# Editing a minibinder against a Bdellovibrio regulatory protein

The target is a conserved two-component system regulatory protein from Bdellovibrio.

Target sequence: MEQHGKRLLLVEDDQGLREVLTEELQERGFQVKAYADMPSVAELSEIDWALLDLRVGSENGLELLKDLKTRHPQVKVVMMSGFGSVASAVKAMQLGAHNFIAKPVTVEMILRAFSDQAENMELPEEEISLARMEREYIDYVLQSSEGNITQAAKKLGLHRQSLQRKLRKNIPRK

Starting binder: SKEFERRAERVFKEFFETVKELRENADKYSKHQRRTFRRAIRHNHRILRRMRRRLYRLLREERRRRQ

Every structure and binding effect described here is computed rather than measured.

## 1. H43A + Y56H

What H43A + Y56H does to predicted binding, relative to the starting design, is reduce it. Binder His43 hydrogen-bonds to the backbone of target Phe83 and rests against Ala102, while binder Tyr56 lies on target Gln143. Alanine cannot make that side-chain bond, a plausible cost, but the mutant has no reliable placement from which to judge either edit.

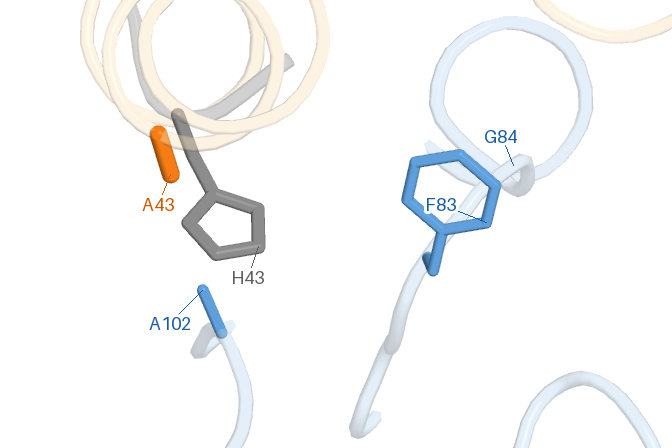
H43A beside target Phe83, Gly84 and Ala102, with the old side chain gray, the new one orange and target residues blue. The close-ups each come from a single predicted structure, whose polar contacts are dashed; the text follows the consensus of the predictions, so the two can differ.

## 2. R35H + R38P

Consider R35H + R38P, which is predicted to worsen binding. These arginines on the binder's second helix form salt bridges with target Glu119 and Glu127, respectively. The mutant's position is uncertain, but it probably gives up both charge pairs, and proline may also distort the helix.

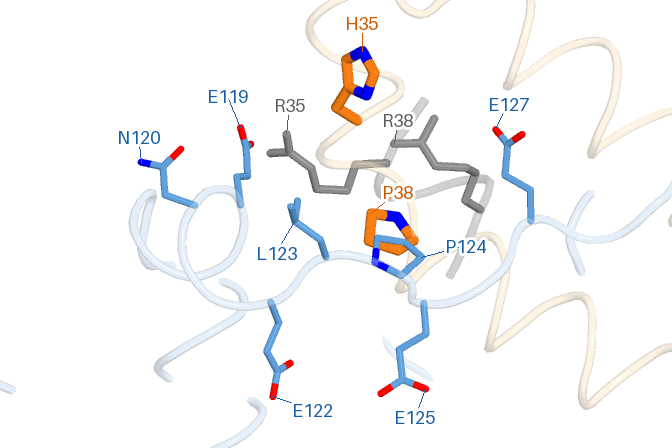
R35H + R38P laid onto the earlier pose, near target Glu119, Glu122, Glu125 and Glu127.

## 3. T18M + H43N

With T18M + H43N, the result is a looser predicted binder than the working design, still the starting sequence. Thr18, on the binder's first helix, touches target Val86, where methionine may be too long. Asparagine may fail to reproduce binder His43's bond to the target backbone. No dependable complex emerges to test either idea.

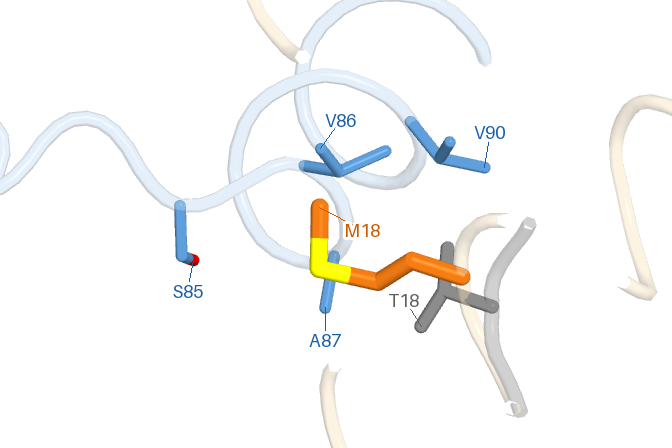
T18M superimposed on the earlier pose, with target Ser85, Val86, Ala87 and Val90.

## 4. R35Y + H45Y

Predicted binding by R35Y + H45Y trails that of the working design. Tyrosine removes the charge that pairs binder Arg35 with target Glu119, and it may crowd the spot where binder His45 meets target Ile128 and Met133. The new contacts cannot be assigned with confidence.

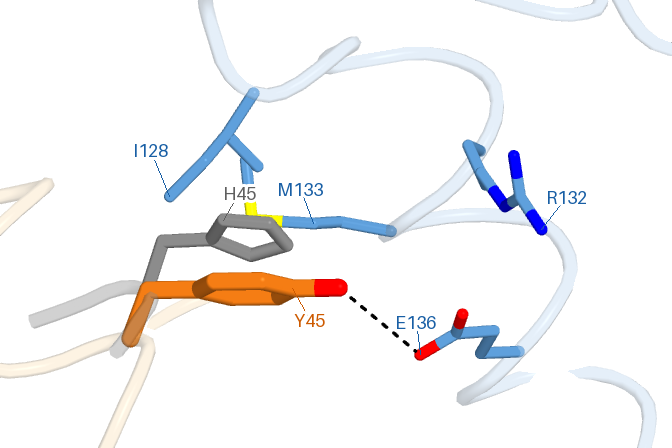
H45Y among target Ile128, Arg132, Met133 and Glu136.

## 5. K13I + L22A

K13I + L22A, in the binder's first helix, is predicted to disfavor binding. Binder Lys13 lies along target Tyr137, and binder Leu22 meets target Val90. The mutant finds no convincing orientation; alanine probably falls short of the valine, and branched isoleucine may follow the ring less well than flexible lysine.

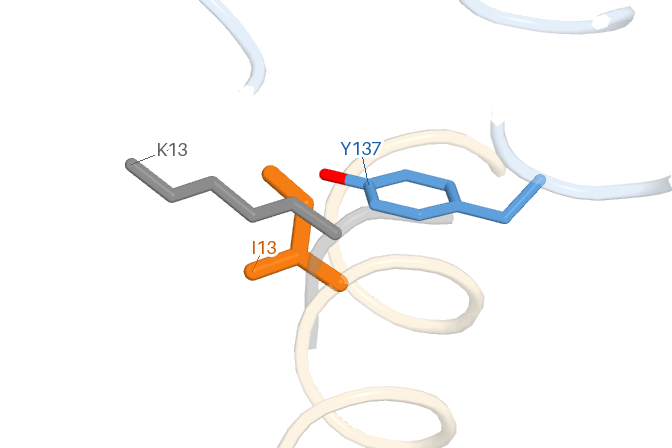
K13I next to target Tyr137.

## 6. H45L + R52Y

For the binder carrying H45L + R52Y, predicted association is favored over the working design. Binder Leu45 keeps histidine's contact with target Met133 and exchanges Ile128 for Ser129 and Leu130. Binder Tyr52 gives up arginine's salt bridge to target Glu136 but spreads across Met133, Glu136, Tyr137 and Tyr140. Elsewhere, binder Arg23 gains a salt bridge to target Glu127.

Better coverage of this target helix's nonpolar face probably outweighs the lost charge pair, though neither edit can be credited alone. Both are carried forward.

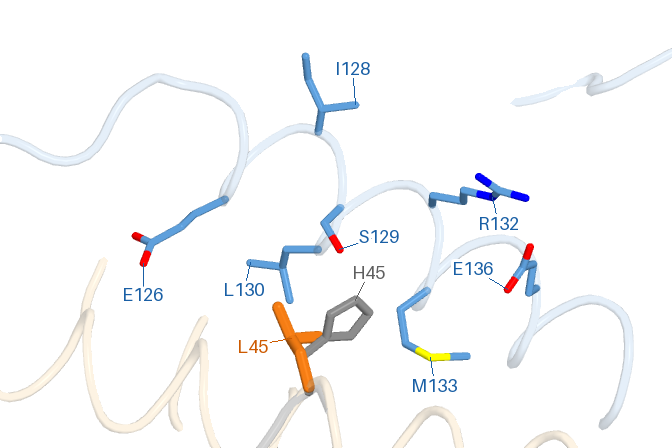
H45L with target Ile128, Ser129, Leu130, Met133 and their neighbors.

## 7. F15K + R23K

What F15K + R23K does to modelled binding is reduce it sharply. Binder Phe15 sits against target Val86 and Leu130, a hydrophobic setting likely to penalize lysine's charge. Lysine at binder position 23 could in principle keep the salt bridge to target Glu127, but the complex is too uncertain to tell.

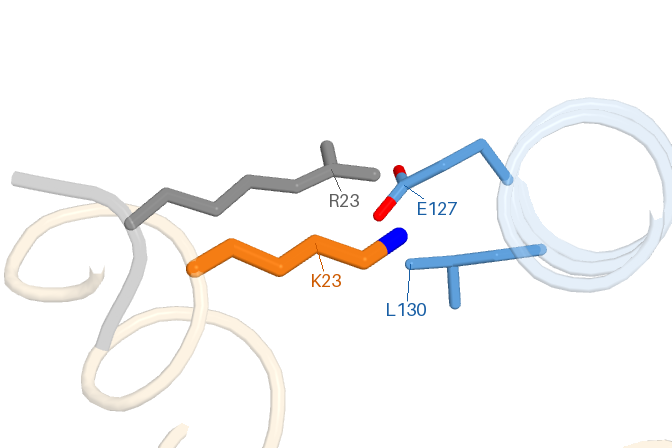
R23K laid onto the earlier pose, beside target Glu127 and Leu130.

## 8. E9D + T36V

Consider E9D + T36V, which improves computed binding. Binder Glu9 only grazes target Tyr137 and Lys155, whereas the shorter Asp9 hydrogen-bonds to the first and forms a salt bridge with the second. Binder Val36 loses threonine's hydrogen bond to target Asn99 but stays against Met93, a suitable nonpolar partner, and binder Phe16 picks up target Tyr137. The gain could come from the better-placed carboxylate, the more hydrophobic valine or both. Both edits join the working design.

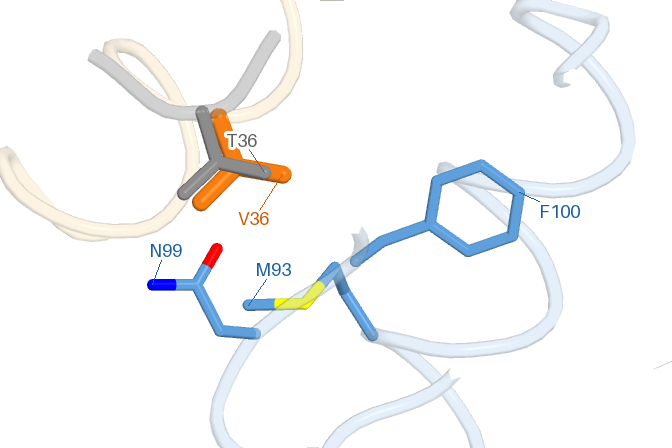
T36V beside target Met93, Asn99 and Phe100.

## 9. Q33Y + R39Q

The mutant under evaluation is Q33Y + R39Q, and it is predicted to bind far more loosely than the working design. Binder Gln33 leans on target Met93, and binder Arg39 hydrogen-bonds to target Asn99 and the Phe100 backbone. Glutamine may lack the reach for those bonds, and tyrosine may crowd the methionine, although no trustworthy structure shows this.

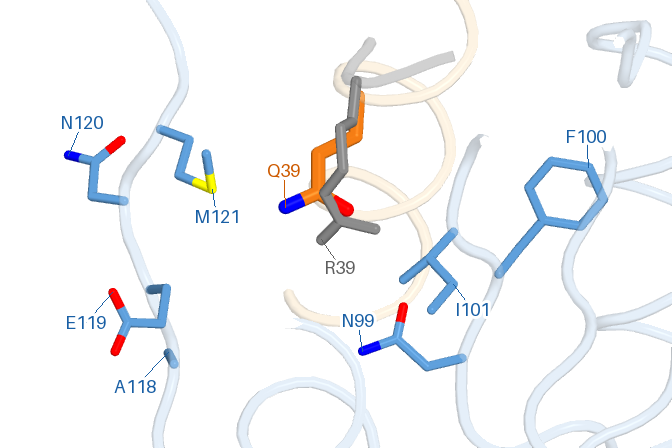
R39Q with target Asn99, Phe100, Ile101 and nearby loop residues.

## 10. F12W + R49S + Y52H

Modelled binding by F12W + R49S + Y52H falls behind that of the working design. Binder Trp12 keeps target Tyr137 but trades Met133 for Tyr140. Binder Arg49 bonds to target Ser129 and touches Met133, whereas serine makes no lasting contact. Binder His52 retains target Tyr140 but loses Met133 and Glu136. All three positions thus leave the methionine, and their combined retreat may explain the loss without implicating any one edit.

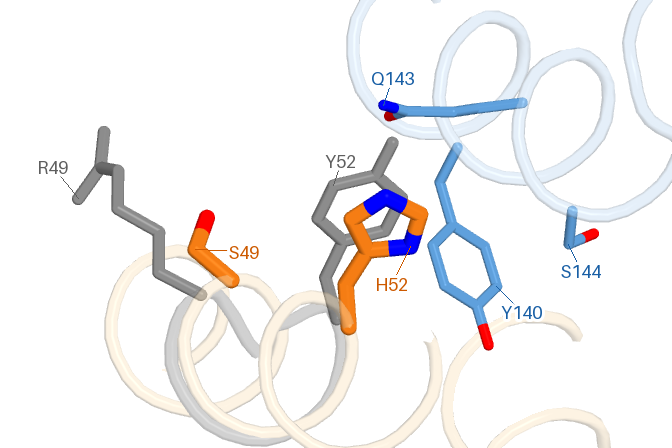
Y52H + R49S, with the old binder laid onto the new pose, near target Tyr140, Gln143 and Ser144.

## 11. V36H + L59K

V36H + L59K, in the binder's second helix, strongly disfavors predicted binding. Binder Val36 contacts target Met93, and binder Leu59 contacts target Tyr140 and Gln143. The mutant cannot be placed reliably, but polar or charged groups probably suit these packing sites poorly.

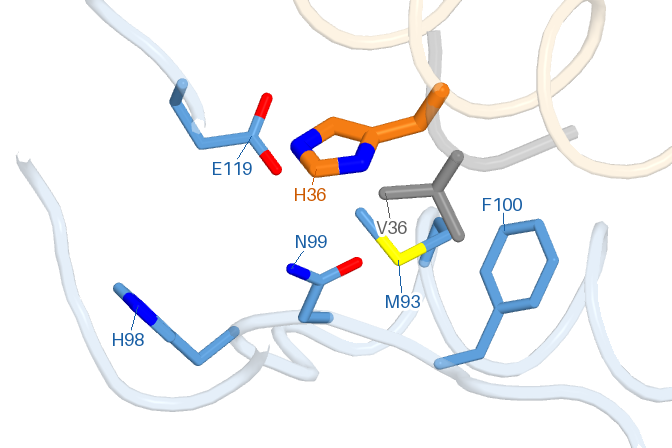
V36H among target Met93, His98, Asn99, Phe100 and Glu119.

## 12. F12I + V19S + L48V

For the binder carrying F12I + V19S + L48V, computed association is heavily disfavored. Binder Ile12 keeps target Tyr137 but loses Met133, which binder Val48 only brushes where leucine packed against it. Binder Ser19 still meets target Leu130, but with a small polar group. Binder Asn44 also loses its bond to the backbone of target Val86. Shrinking three hydrophobic side chains together probably leaves the interface underfilled.

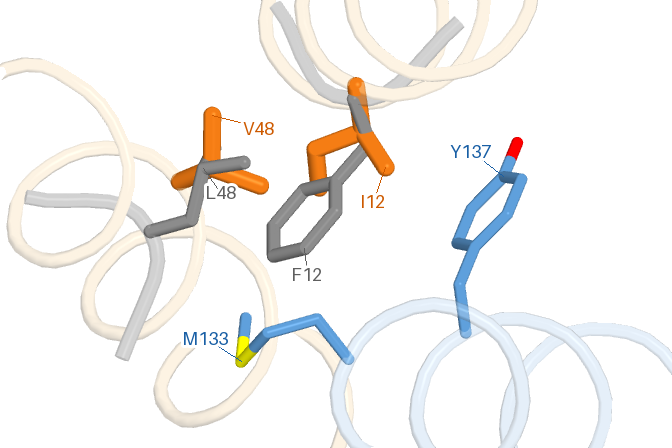
F12I + L48V beside target Met133 and Tyr137.

## 13. F12Y + Y29S

What F12Y + Y29S does to expected binding is weaken it greatly. The first edit adds a hydroxyl to the ring lying on target Met133 and Tyr137, and the second removes the binder loop tyrosine that hydrogen-bonds to target Gln94. A buried hydroxyl or a lost loop anchor could each be costly, and the poorly defined complex cannot distinguish them.

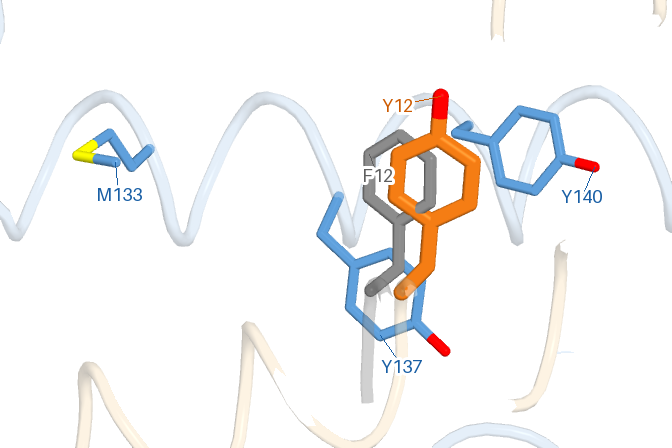
F12Y with target Met133, Tyr137 and Tyr140.

## 14. R35D + F37Y + L45Y

Consider R35D + F37Y + L45Y, which makes predicted binding much worse. Binder residue 35 moves from target Ala118 to Glu119, putting acid beside acid. Binder Tyr37 keeps target Val90 and Met93 but loses Ala89, while binder Tyr45 keeps target Met133 but trades Ser129 and Leu130 for Ile128. The binder shifts, and its Tyr29 loses the bond to target Gln94. Charge repulsion and added polar bulk may both contribute.

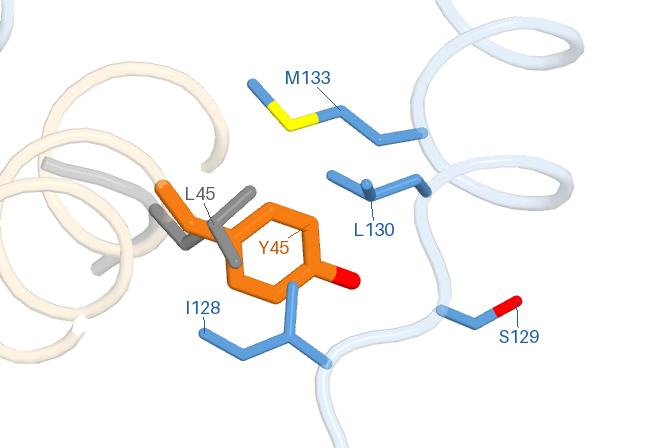
L45Y among target Ile128, Ser129, Leu130 and Met133.

## 15. V11R + Y52R + L59M

With V11R + Y52R + L59M, the result is a tighter predicted binder than the working design. The binder shifts, and its restored Arg52 takes on a new role: where tyrosine covered target Met133, Glu136 and Tyr140, it lies along Asp139, Tyr140 and Gln143, hydrogen-bonding to the last. Binder Met59 reaches target Ser144 and Glu146 instead of Tyr140 and Gln143. Binder Arg11, like valine, only skims the target loop around Phe83.

Binder Ala8 and Asp9 also engage target Tyr140, so the new contacts around that ring may outweigh packing lost at target Ala87, Leu130 and Met133. All three edits are kept.

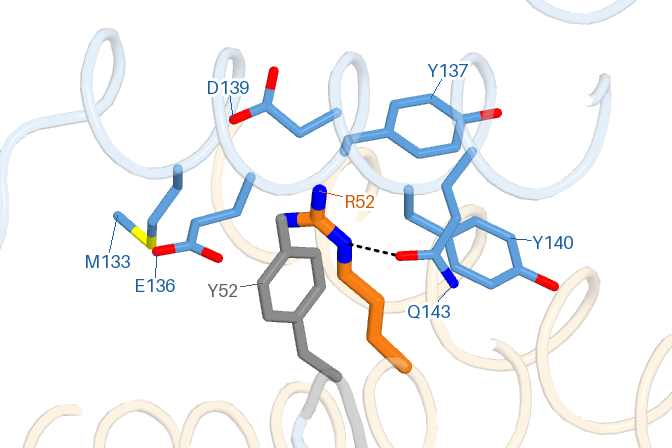
Y52R with target Met133, Glu136, Tyr137, Asp139, Tyr140 and Gln143.

## 16. E5H + F12W

Predicted binding by E5H + F12W surpasses that of the working design. Binder residue 5 exchanges a salt bridge with target Lys155 for a hydrogen bond to Ser144, which binder Asp9 now bonds as well. Binder Trp12 keeps phenylalanine's contacts with target Tyr137 and Tyr140 and extends to Glu136. Tryptophan also appears in the less favorable mutant 10, so any benefit from its broader ring may depend on the pose and the accompanying edits. Both edits enter the working design.

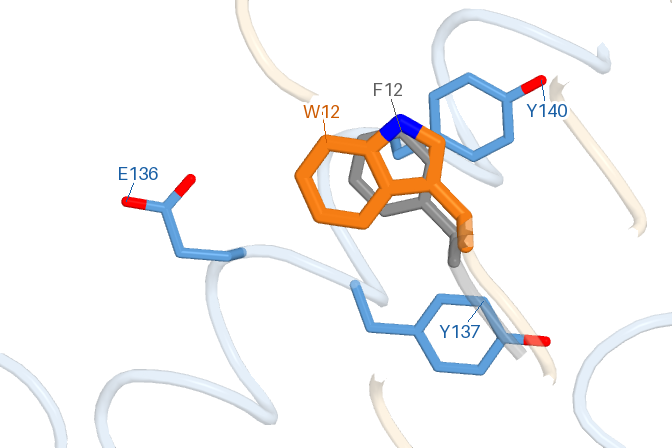
F12W against target Glu136, Tyr137 and Tyr140.

## 17. A8V + I47Q + Y56F

A8V + I47Q + Y56F has an essentially neutral influence on predicted binding. Binder Val8 touches target Tyr140 as alanine does. Binder Gln47, replacing an isoleucine with no stable partner, bonds to the backbone of target Gly82 and meets Phe83. Binder Phe56 adds target Tyr140 and Ser144 to its Gln143 contact. However, binder His5 and Asp9 lose their bonds to target Ser144, and binder Asn44 its bond to target Gly84. Gains and losses apparently cancel, and the edits are not kept.

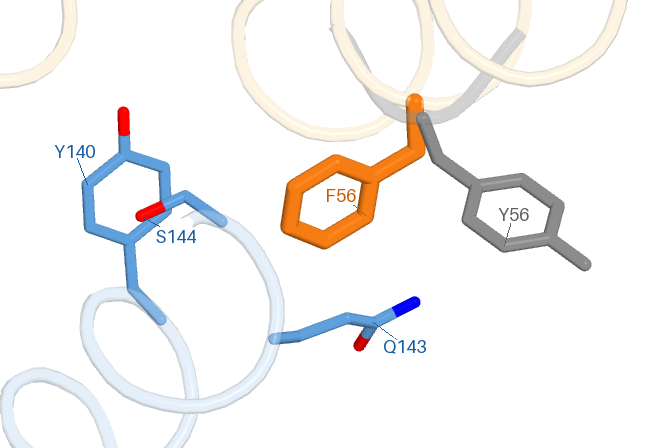
Y56F beside target Tyr140, Gln143 and Ser144.

## What the target wants from a binder

The best design is mutant 16, with a confidently modelled interface and far better predicted binding than the start. Its net edits are E5H + E9D + V11R + F12W + T36V + H45L + L59M.

Final binder: SKEFHRRADRRWKEFFETVKELRENADKYSKHQRRVFRRAIRHNLRILRRMRRRLYRLMREERRRRQ

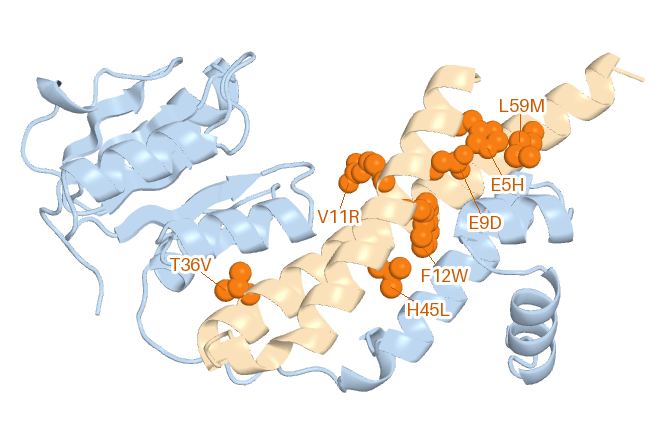
The final complex, with the target pale blue, the binder pale orange and side chains that differ from the start as orange spheres.

The predictions favor hydrophobic cover for two target helices. Binder Phe15, Leu22, Val36 and Phe37 cover target Val86, Val90 and Met93, while binder Trp12, Phe16 and Leu45 cover the face running from target Leu130 to Tyr140. The favored binders have an aromatic ring without a hydroxyl at position 12 and aliphatic side chains at 36 and 45.

Around this core, the predictions favor polar groups with suitable reach: binder Asp9 for target Tyr140, Ser144 and Lys155, binder Tyr29 for target Gln94, and binder Arg39 and Asn44 for the target loops at Asn99 and Gly84. Binder Arg38 complements target Glu122 and Glu125, and binder position 52 accepts tyrosine or arginine, depending on the pose.

They disfavor mutants that put charge on the hydrophobic patches, shrink several core side chains, introduce a helical proline, place tyrosine at binder position 45, or replace binder Arg35 or His43. Because every mutant combines edits, these preferences are inferred from the combinations and remain tentative for any single position.